Substitutions in a nanobody against a Porphyromonas DUF190 protein

The surface covered by the nanobody combined a helical stretch, neighbouring beta strands and a connecting loop of the target, a DUF190 domain-containing protein from Porphyromonas. All structures and binding outcomes here were computed, and none was measured.

Target sequence: MYRVNVSLFIKAQEYQLLDKFLRTTLVPQLRGDEGVAQVDLLEVMAQAPVVEMAQPMDDMVLALLISLEQEQDVEHYLSEVLGERLELLGKTFGERVLYHVTPMRQIAL

Starting nanobody: EVQLVESGGGLVQAGGSLRLSCAASGSLFKLNPVGWYRQAPGKQRVVVASISPQGRTKYSNSVKGRFTISRDNAKNTVYLQMNSLKPEDTAVYYCWLGYFLGSAYWGQGTQVTVSS

Here is the predicted structure of the unmutated complex.
């Protein structure tokens, strides 16, 4: 299992609009993408300043976790698919939402 | 792994210009914010400029109007055009690529020296 995390940085006052966009538009598209096994949305319960260009401590940080079954799907997803999905997010919210993308390998325990 | 390779540093007289480049490997460059920090001798690293995947720029007040950041996602490269250089711009300039929850990949740095 491989995970692509999209860290989302947004002010709490924008959360309801983002939540609606994720539910109605972005998450359905991600779930329909080839090779995607699961999509989860997590709220980071405690946060420190992440990047000096990020908002202060009263901002929310979310993790949009996209699970891929195959390692070879990860590179294709990053290079050919995810950018278009995040472009729509960026057009909708502009500077109100910042994001970082982090691919990860699940380590079996 | 992500590799960040900086170039374009050097010695320049006050009032001069330099263009820094940073080339990144892999597919994460075009998906993440990228930018420049600098560190003067005996001081902490401070932000210079950043640019989002969509092309939105931010600058520190000390460089605004003199420096221009840009990115070329096809070449996985970020640039810093530095004009009207001052002795206080003397520092090691570090390229960075945003990562997870405020962590970043960092380049090794390139020295910029501005003489009077």

Residues are numbered sequentially along each chain, without an antibody numbering scheme. Every substitution was made in the binder, on the best design so far, called the current lead.

1. The first trial combined P33->Y in CDR1 with G102->D in CDR3. The starting design had no reliable docked position, so neither old residue had assignable contacts. The pair was predicted to weaken binding. The variant's placement was also uncertain, leaving no structural explanation, and the starting design remained the current lead.

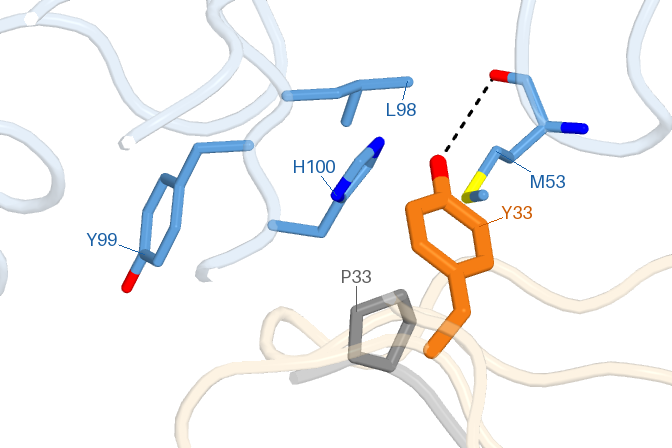
P33->Y is shown near target M53, L98, Y99 and H100, with the old side chain gray, the new one orange and target residues blue. Each close-up shows one of several predicted models, with close polar atoms joined by dashes; the text goes by what most predictions agree on, which may be fewer bonds.

2. S52->W in CDR2 came with G102->A, again at positions without assignable contacts. Together they were predicted to strengthen binding, and both were kept. The binder now docked credibly, with W52 against target F9, A54, L98, Y99 and H100, and A102 against target V51. The broad indole probably suited this aromatic and aliphatic patch, although its effect was not isolated.

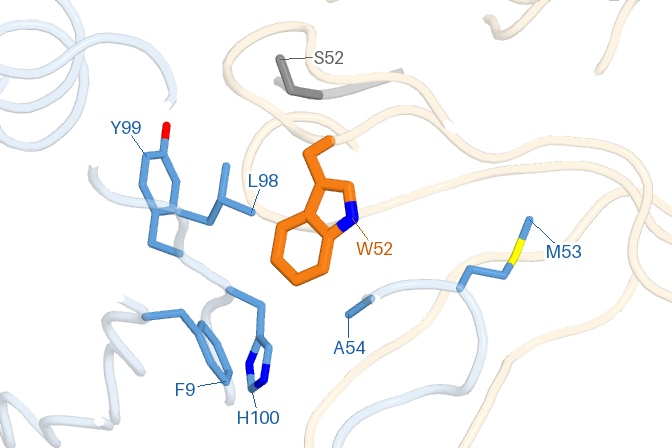
S52->W is shown with target F9, L98, Y99 and H100.

3. G98->E and F100->W changed CDR3. G98 had no consistent contact, while F100 lay against target H100 and T102, its backbone hydrogen-bonding to T102. Predicted binding strengthened, and both entered the current lead. E98 only grazed target V51, W100 rested on T102, and the backbone bond to T102 now came from binder Y99. The loop may have settled differently along the strand, but other contacts were lost, so the gain had no clear explanation.

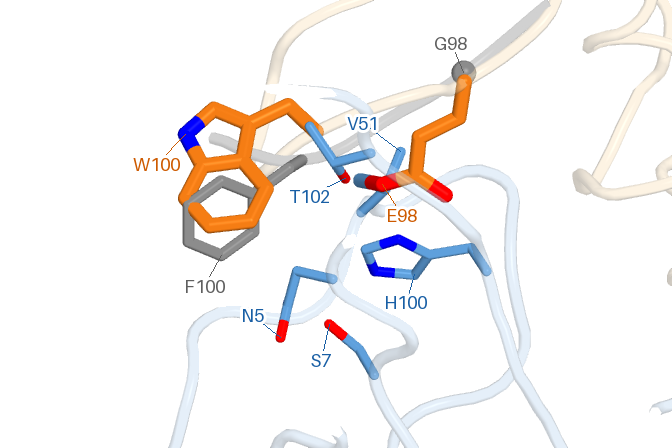
F100->W and G98->E are shown with target V51, H100 and T102.

4. S27->G and L28->W followed in CDR1. S27 had hydrogen-bonded to target E75 and touched L78 and S79, while L28 met target P103. The variant was set aside, with weaker binding predicted. G27 reached E75 through its backbone but lost the other helix contacts, and W28 added target L78. The larger ring perhaps failed to compensate for the missing serine.

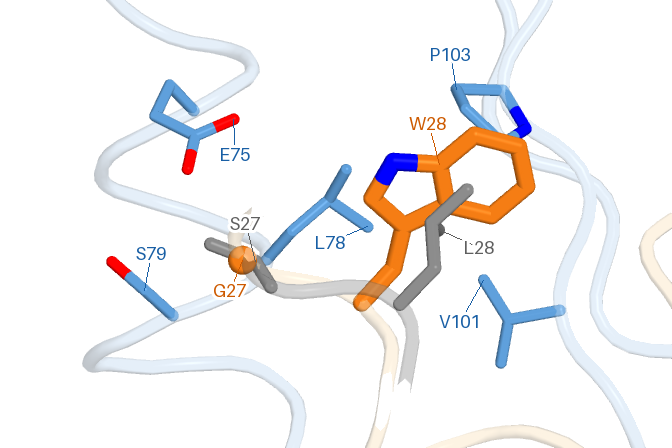
S27->G and L28->W are shown with target E75, L78, S79 and P103.

5. L28->A was paired with R56->T. L28 had touched target P103; R56 lay along target E95 and L98, forming a salt bridge and a hydrogen bond to the E95 backbone. This trial was predicted to weaken binding and was dropped. A28 made no lasting contact, and T56 kept the packing without the polar bonds. Either shortening could have been responsible.

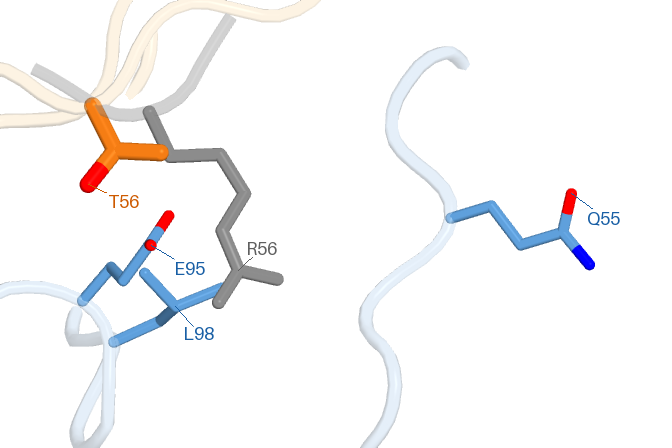
R56->T is shown with target Q55, E95 and L98.

6. P33->F and R56->F replaced a proline resting on target H100 and the arginine bonded to target E95. Binding was expected to weaken, so the current lead stood. F33 found no stable partner, while F56 touched target E95 and L98 but could not form a salt bridge. Removing proline may also have altered the shape of CDR1.

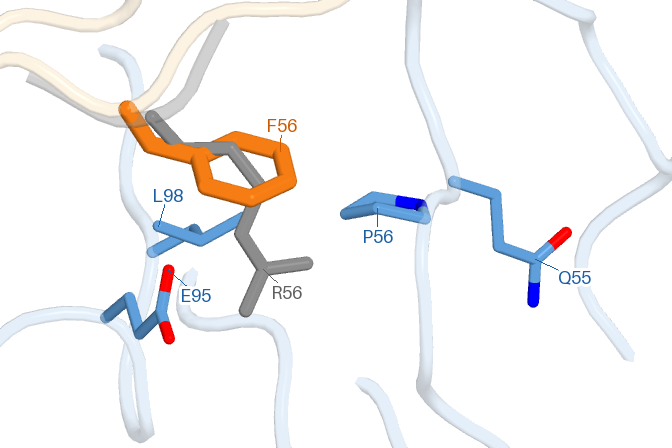
R56->F is shown with target Q55, P56, E95 and L98.

7. Q54->L was combined with the reversion A102->G. Q54 had touched target L98 and Y99 and hydrogen-bonded to the V97 backbone; A102 by now only brushed target V51. The model predicted stronger binding, and both were carried forward. L54 lay against target L89, G90 and Y99, while G102 stayed marginal. Nonpolar packing between helix and strand plausibly outweighed the lost hydrogen bond.

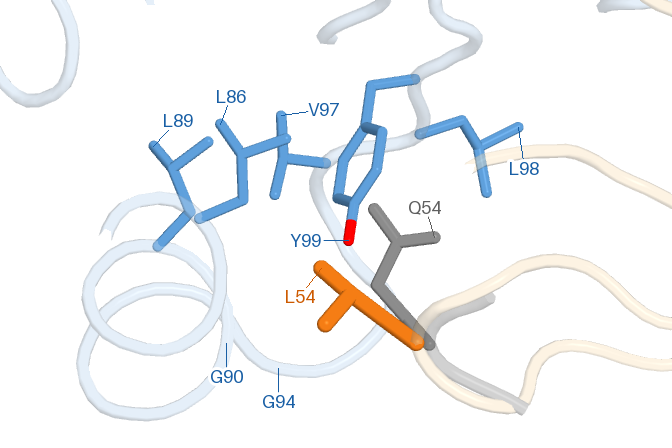
Q54->L is shown with target L89, G90, V97, L98 and Y99.

8. L31->F accompanied R56->M. L31 had sat against target L78 and V101, and R56 still bonded to the target E95 backbone, though without the salt bridge. The prediction was weaker binding, and neither was kept. F31 added target L82, G83 and L86 and a backbone bond with V101, while M56 retained only packing. Binder S27, L28 and K30 all lost helix contacts, suggesting that the ring displaced its neighbours.

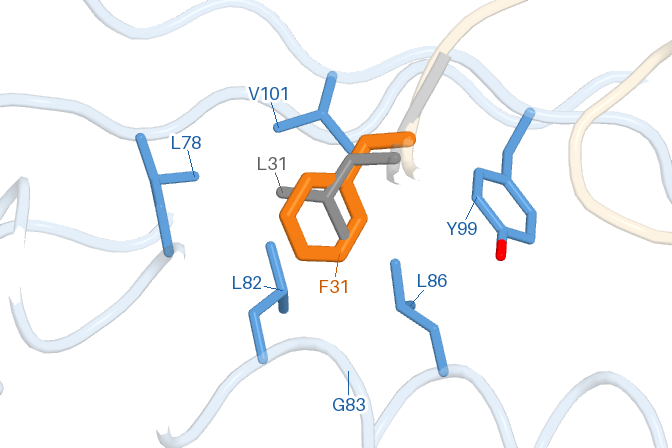
L31->F is shown with target L78, L82, G83, L86 and V101.

9. L31->F, again replacing the leucine on target L78 and V101, came with W100->H, where tryptophan had rested on target T102. This pair was likewise predicted to weaken binding and was discarded. Binder H100 kept the T102 contact, and F31 reproduced its wider reach along with the same neighbouring losses. That repetition implicated phenylalanine: more contacts at one residue can cost the rest of its loop.

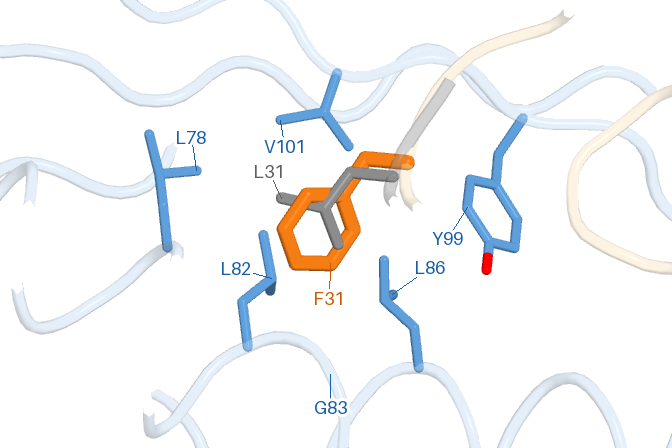
L31->F is shown with target L78, L82, L86, Y99 and V101.

10. N32->H and P53->T altered two residues facing the strand. N32 had touched target H100 and V101 and hydrogen-bonded to the V101 backbone; P53 lay on target Y99. Predicted binding weakened sharply, and the current lead stayed. The variant could not be placed reliably. Loss of the asparagine's bond or the proline's rigidity might have been responsible.

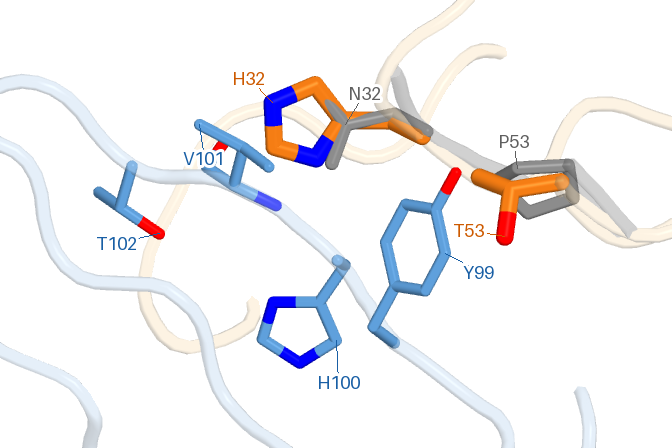
N32->H and P53->T are overlaid on the earlier design's pose, with target Y99, H100, V101 and T102.

11. P53->R and L54->T replaced residues that both touched target Y99, with L54 also reaching L89 and G90. They were predicted to weaken binding and were not retained. R53 gained a salt bridge to target E87 and a hydrogen bond to Y99, but T54 lay on target L98 and Y99, away from the helix. Binder K30 also lost target S79. The exposed charge pair apparently did not repay these losses.

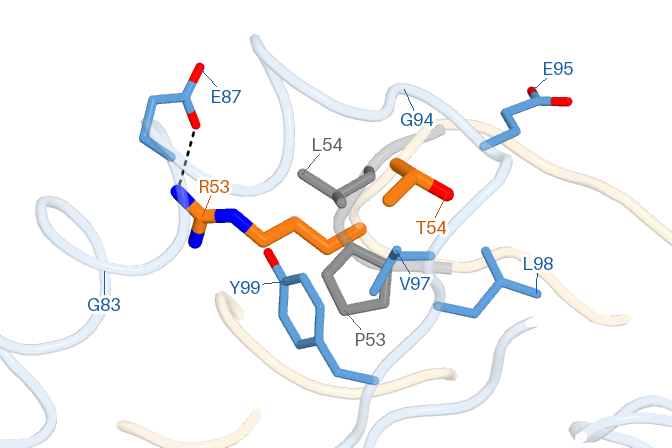
P53->R and L54->T are shown with target G83, E87, L98 and Y99.

12. L31->I came with G55->R. L31 had contacted target L78 and V101, while G55 just skimmed target E95. Much weaker binding was predicted, and the variant was dropped. I31 kept the same partners, and R55 found no consistent one. The contacts did not explain so large a loss, though the CDR2 turn may have needed glycine's backbone freedom.

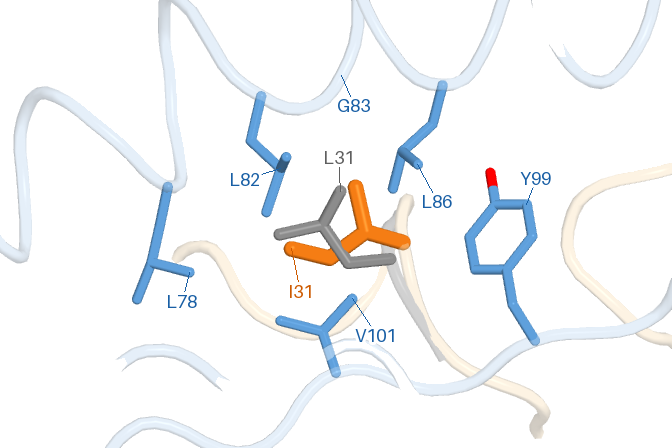
L31->I is shown with target L78, L82, L86 and V101.

13. K30->L and L31->N changed adjacent CDR1 residues. K30 had touched target S79 and hydrogen-bonded to its backbone, and L31 lay on target L78 and V101. The pair was predicted to weaken binding greatly and was rejected. No dependable docking remained. A polar amide probably suited the hydrophobic patch poorly, and leucine could not replace lysine's side-chain hydrogen bonding.

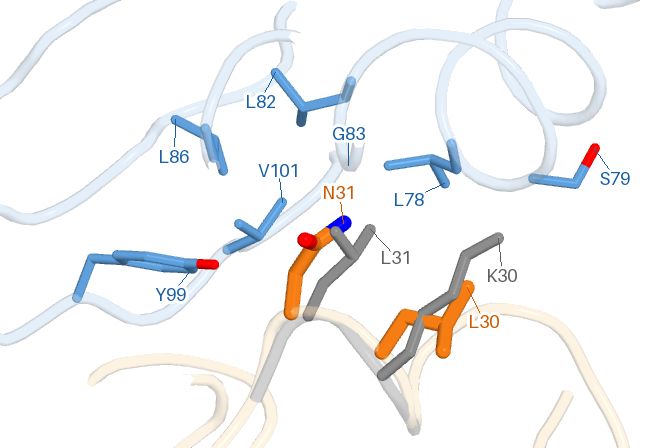
K30->L and L31->N are overlaid on the earlier design's pose, with target L78, S79, L82 and V101.

14. K58->D was paired with L101->H. K58 had only brushed target M53 and A54, whereas L101 touched target F9, P49 and H100. Stronger binding was predicted, and both joined the current lead. D58 made no persistent contact. H101 lost P49 but stayed against F9 and H100, adding a hydrogen bond to the latter. An imidazole can both pack and bond, a plausible advantage, though the charge reversal might also have contributed.

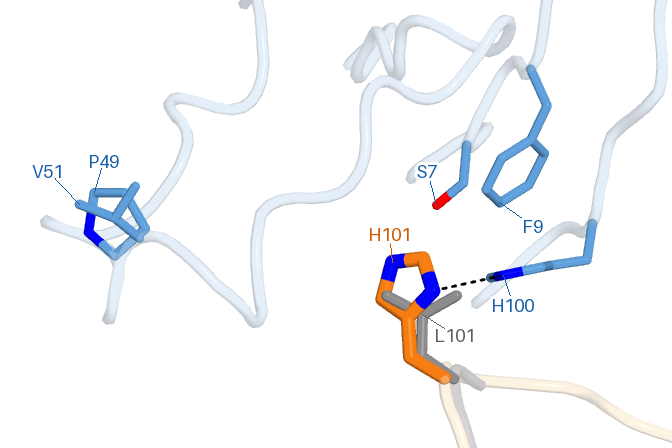
L101->H is shown with target F9, P49, V51 and H100.

15. N32->G and Y99->Q replaced residues bonded to the strand: N32 to the target V101 backbone, and binder Y99, through its own backbone, to target T102. The changes were predicted to weaken binding and were left behind. Both new residues only grazed the target, and binder W100 lost target M104. New backbone bonds from binder L31 and E98 seemingly did not compensate.

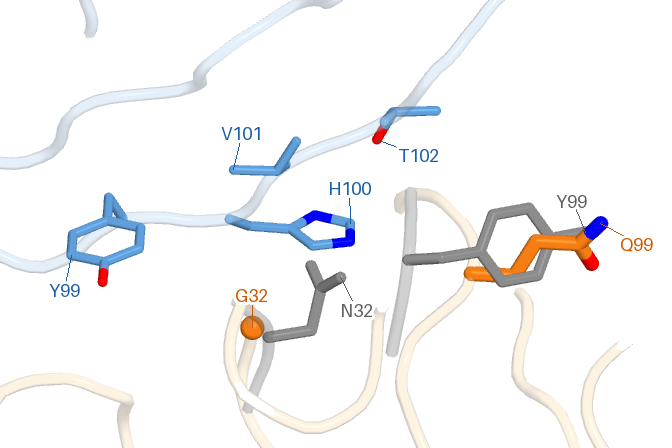
N32->G and Y99->Q are shown with target Y99, H100, V101 and T102.

16. L54->E came with R56->K. L54 had rested on target L89, G90 and Y99, and R56 now simply lay along target E95 and L98. Predicted binding weakened, leaving the current lead unchanged. K56 kept the same partners. E54 hydrogen-bonded to the target Y99 backbone but, like glutamine and threonine before it, missed L89 and G90, which again suggested a preference for nonpolar packing.

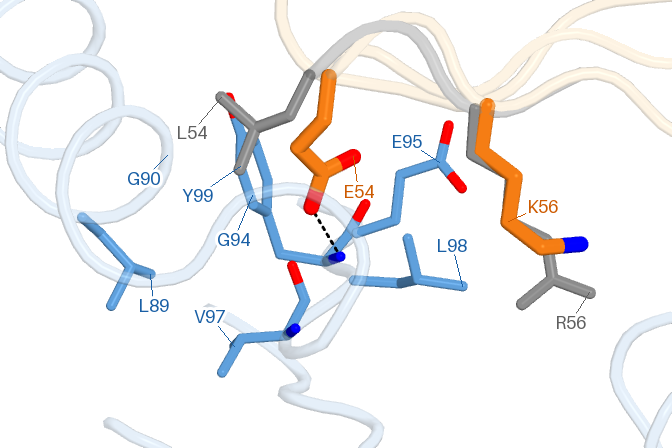
L54->E and R56->K are shown with target L89, G90, E95, L98 and Y99.

The best design overall came from trial 14 and carried S52->W, Q54->L, K58->D, G98->E, F100->W and L101->H. Its interface was modelled confidently, and its predicted binding was far stronger than the start's.

Final nanobody: EVQLVESGGGLVQAGGSLRLSCAASGSLFKLNPVGWYRQAPGKQRVVVASIWPLGRTDYSNSVKGRFTISRDNAKNTVYLQMNSLKPEDTAVYYCWLEYWHGSAYWGQGTQVTVSS

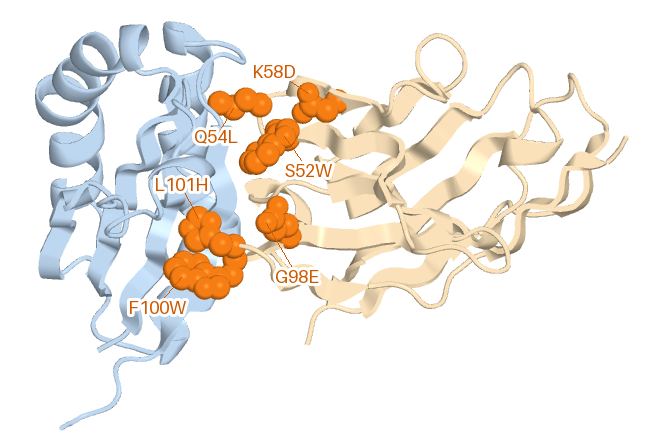
The final complex is shown with the target pale blue, the binder pale orange and side chains that differ from the start as orange spheres.

For this target, the predictions favored a large aromatic at binder position 52 over target F9, L98 and Y99, and leucine at 54 against target L89 and G90. In CDR1, they favored leucines at 28 and 31 near target L78, with polar S27, K30 and N32 bonding to target E75, S79 and V101, respectively. In CDR3, binder Y99 and W100 engaged target T102, and histidine at 101 both packed and hydrogen-bonded against target H100.

Since substitutions always came in pairs, each preference remained an inference. The predictions favored retaining binder P33, P53, G55 and R56, and avoiding a bulky ring at 31, polar residues at 31 or 54, and new contacts gained at the expense of neighbouring ones.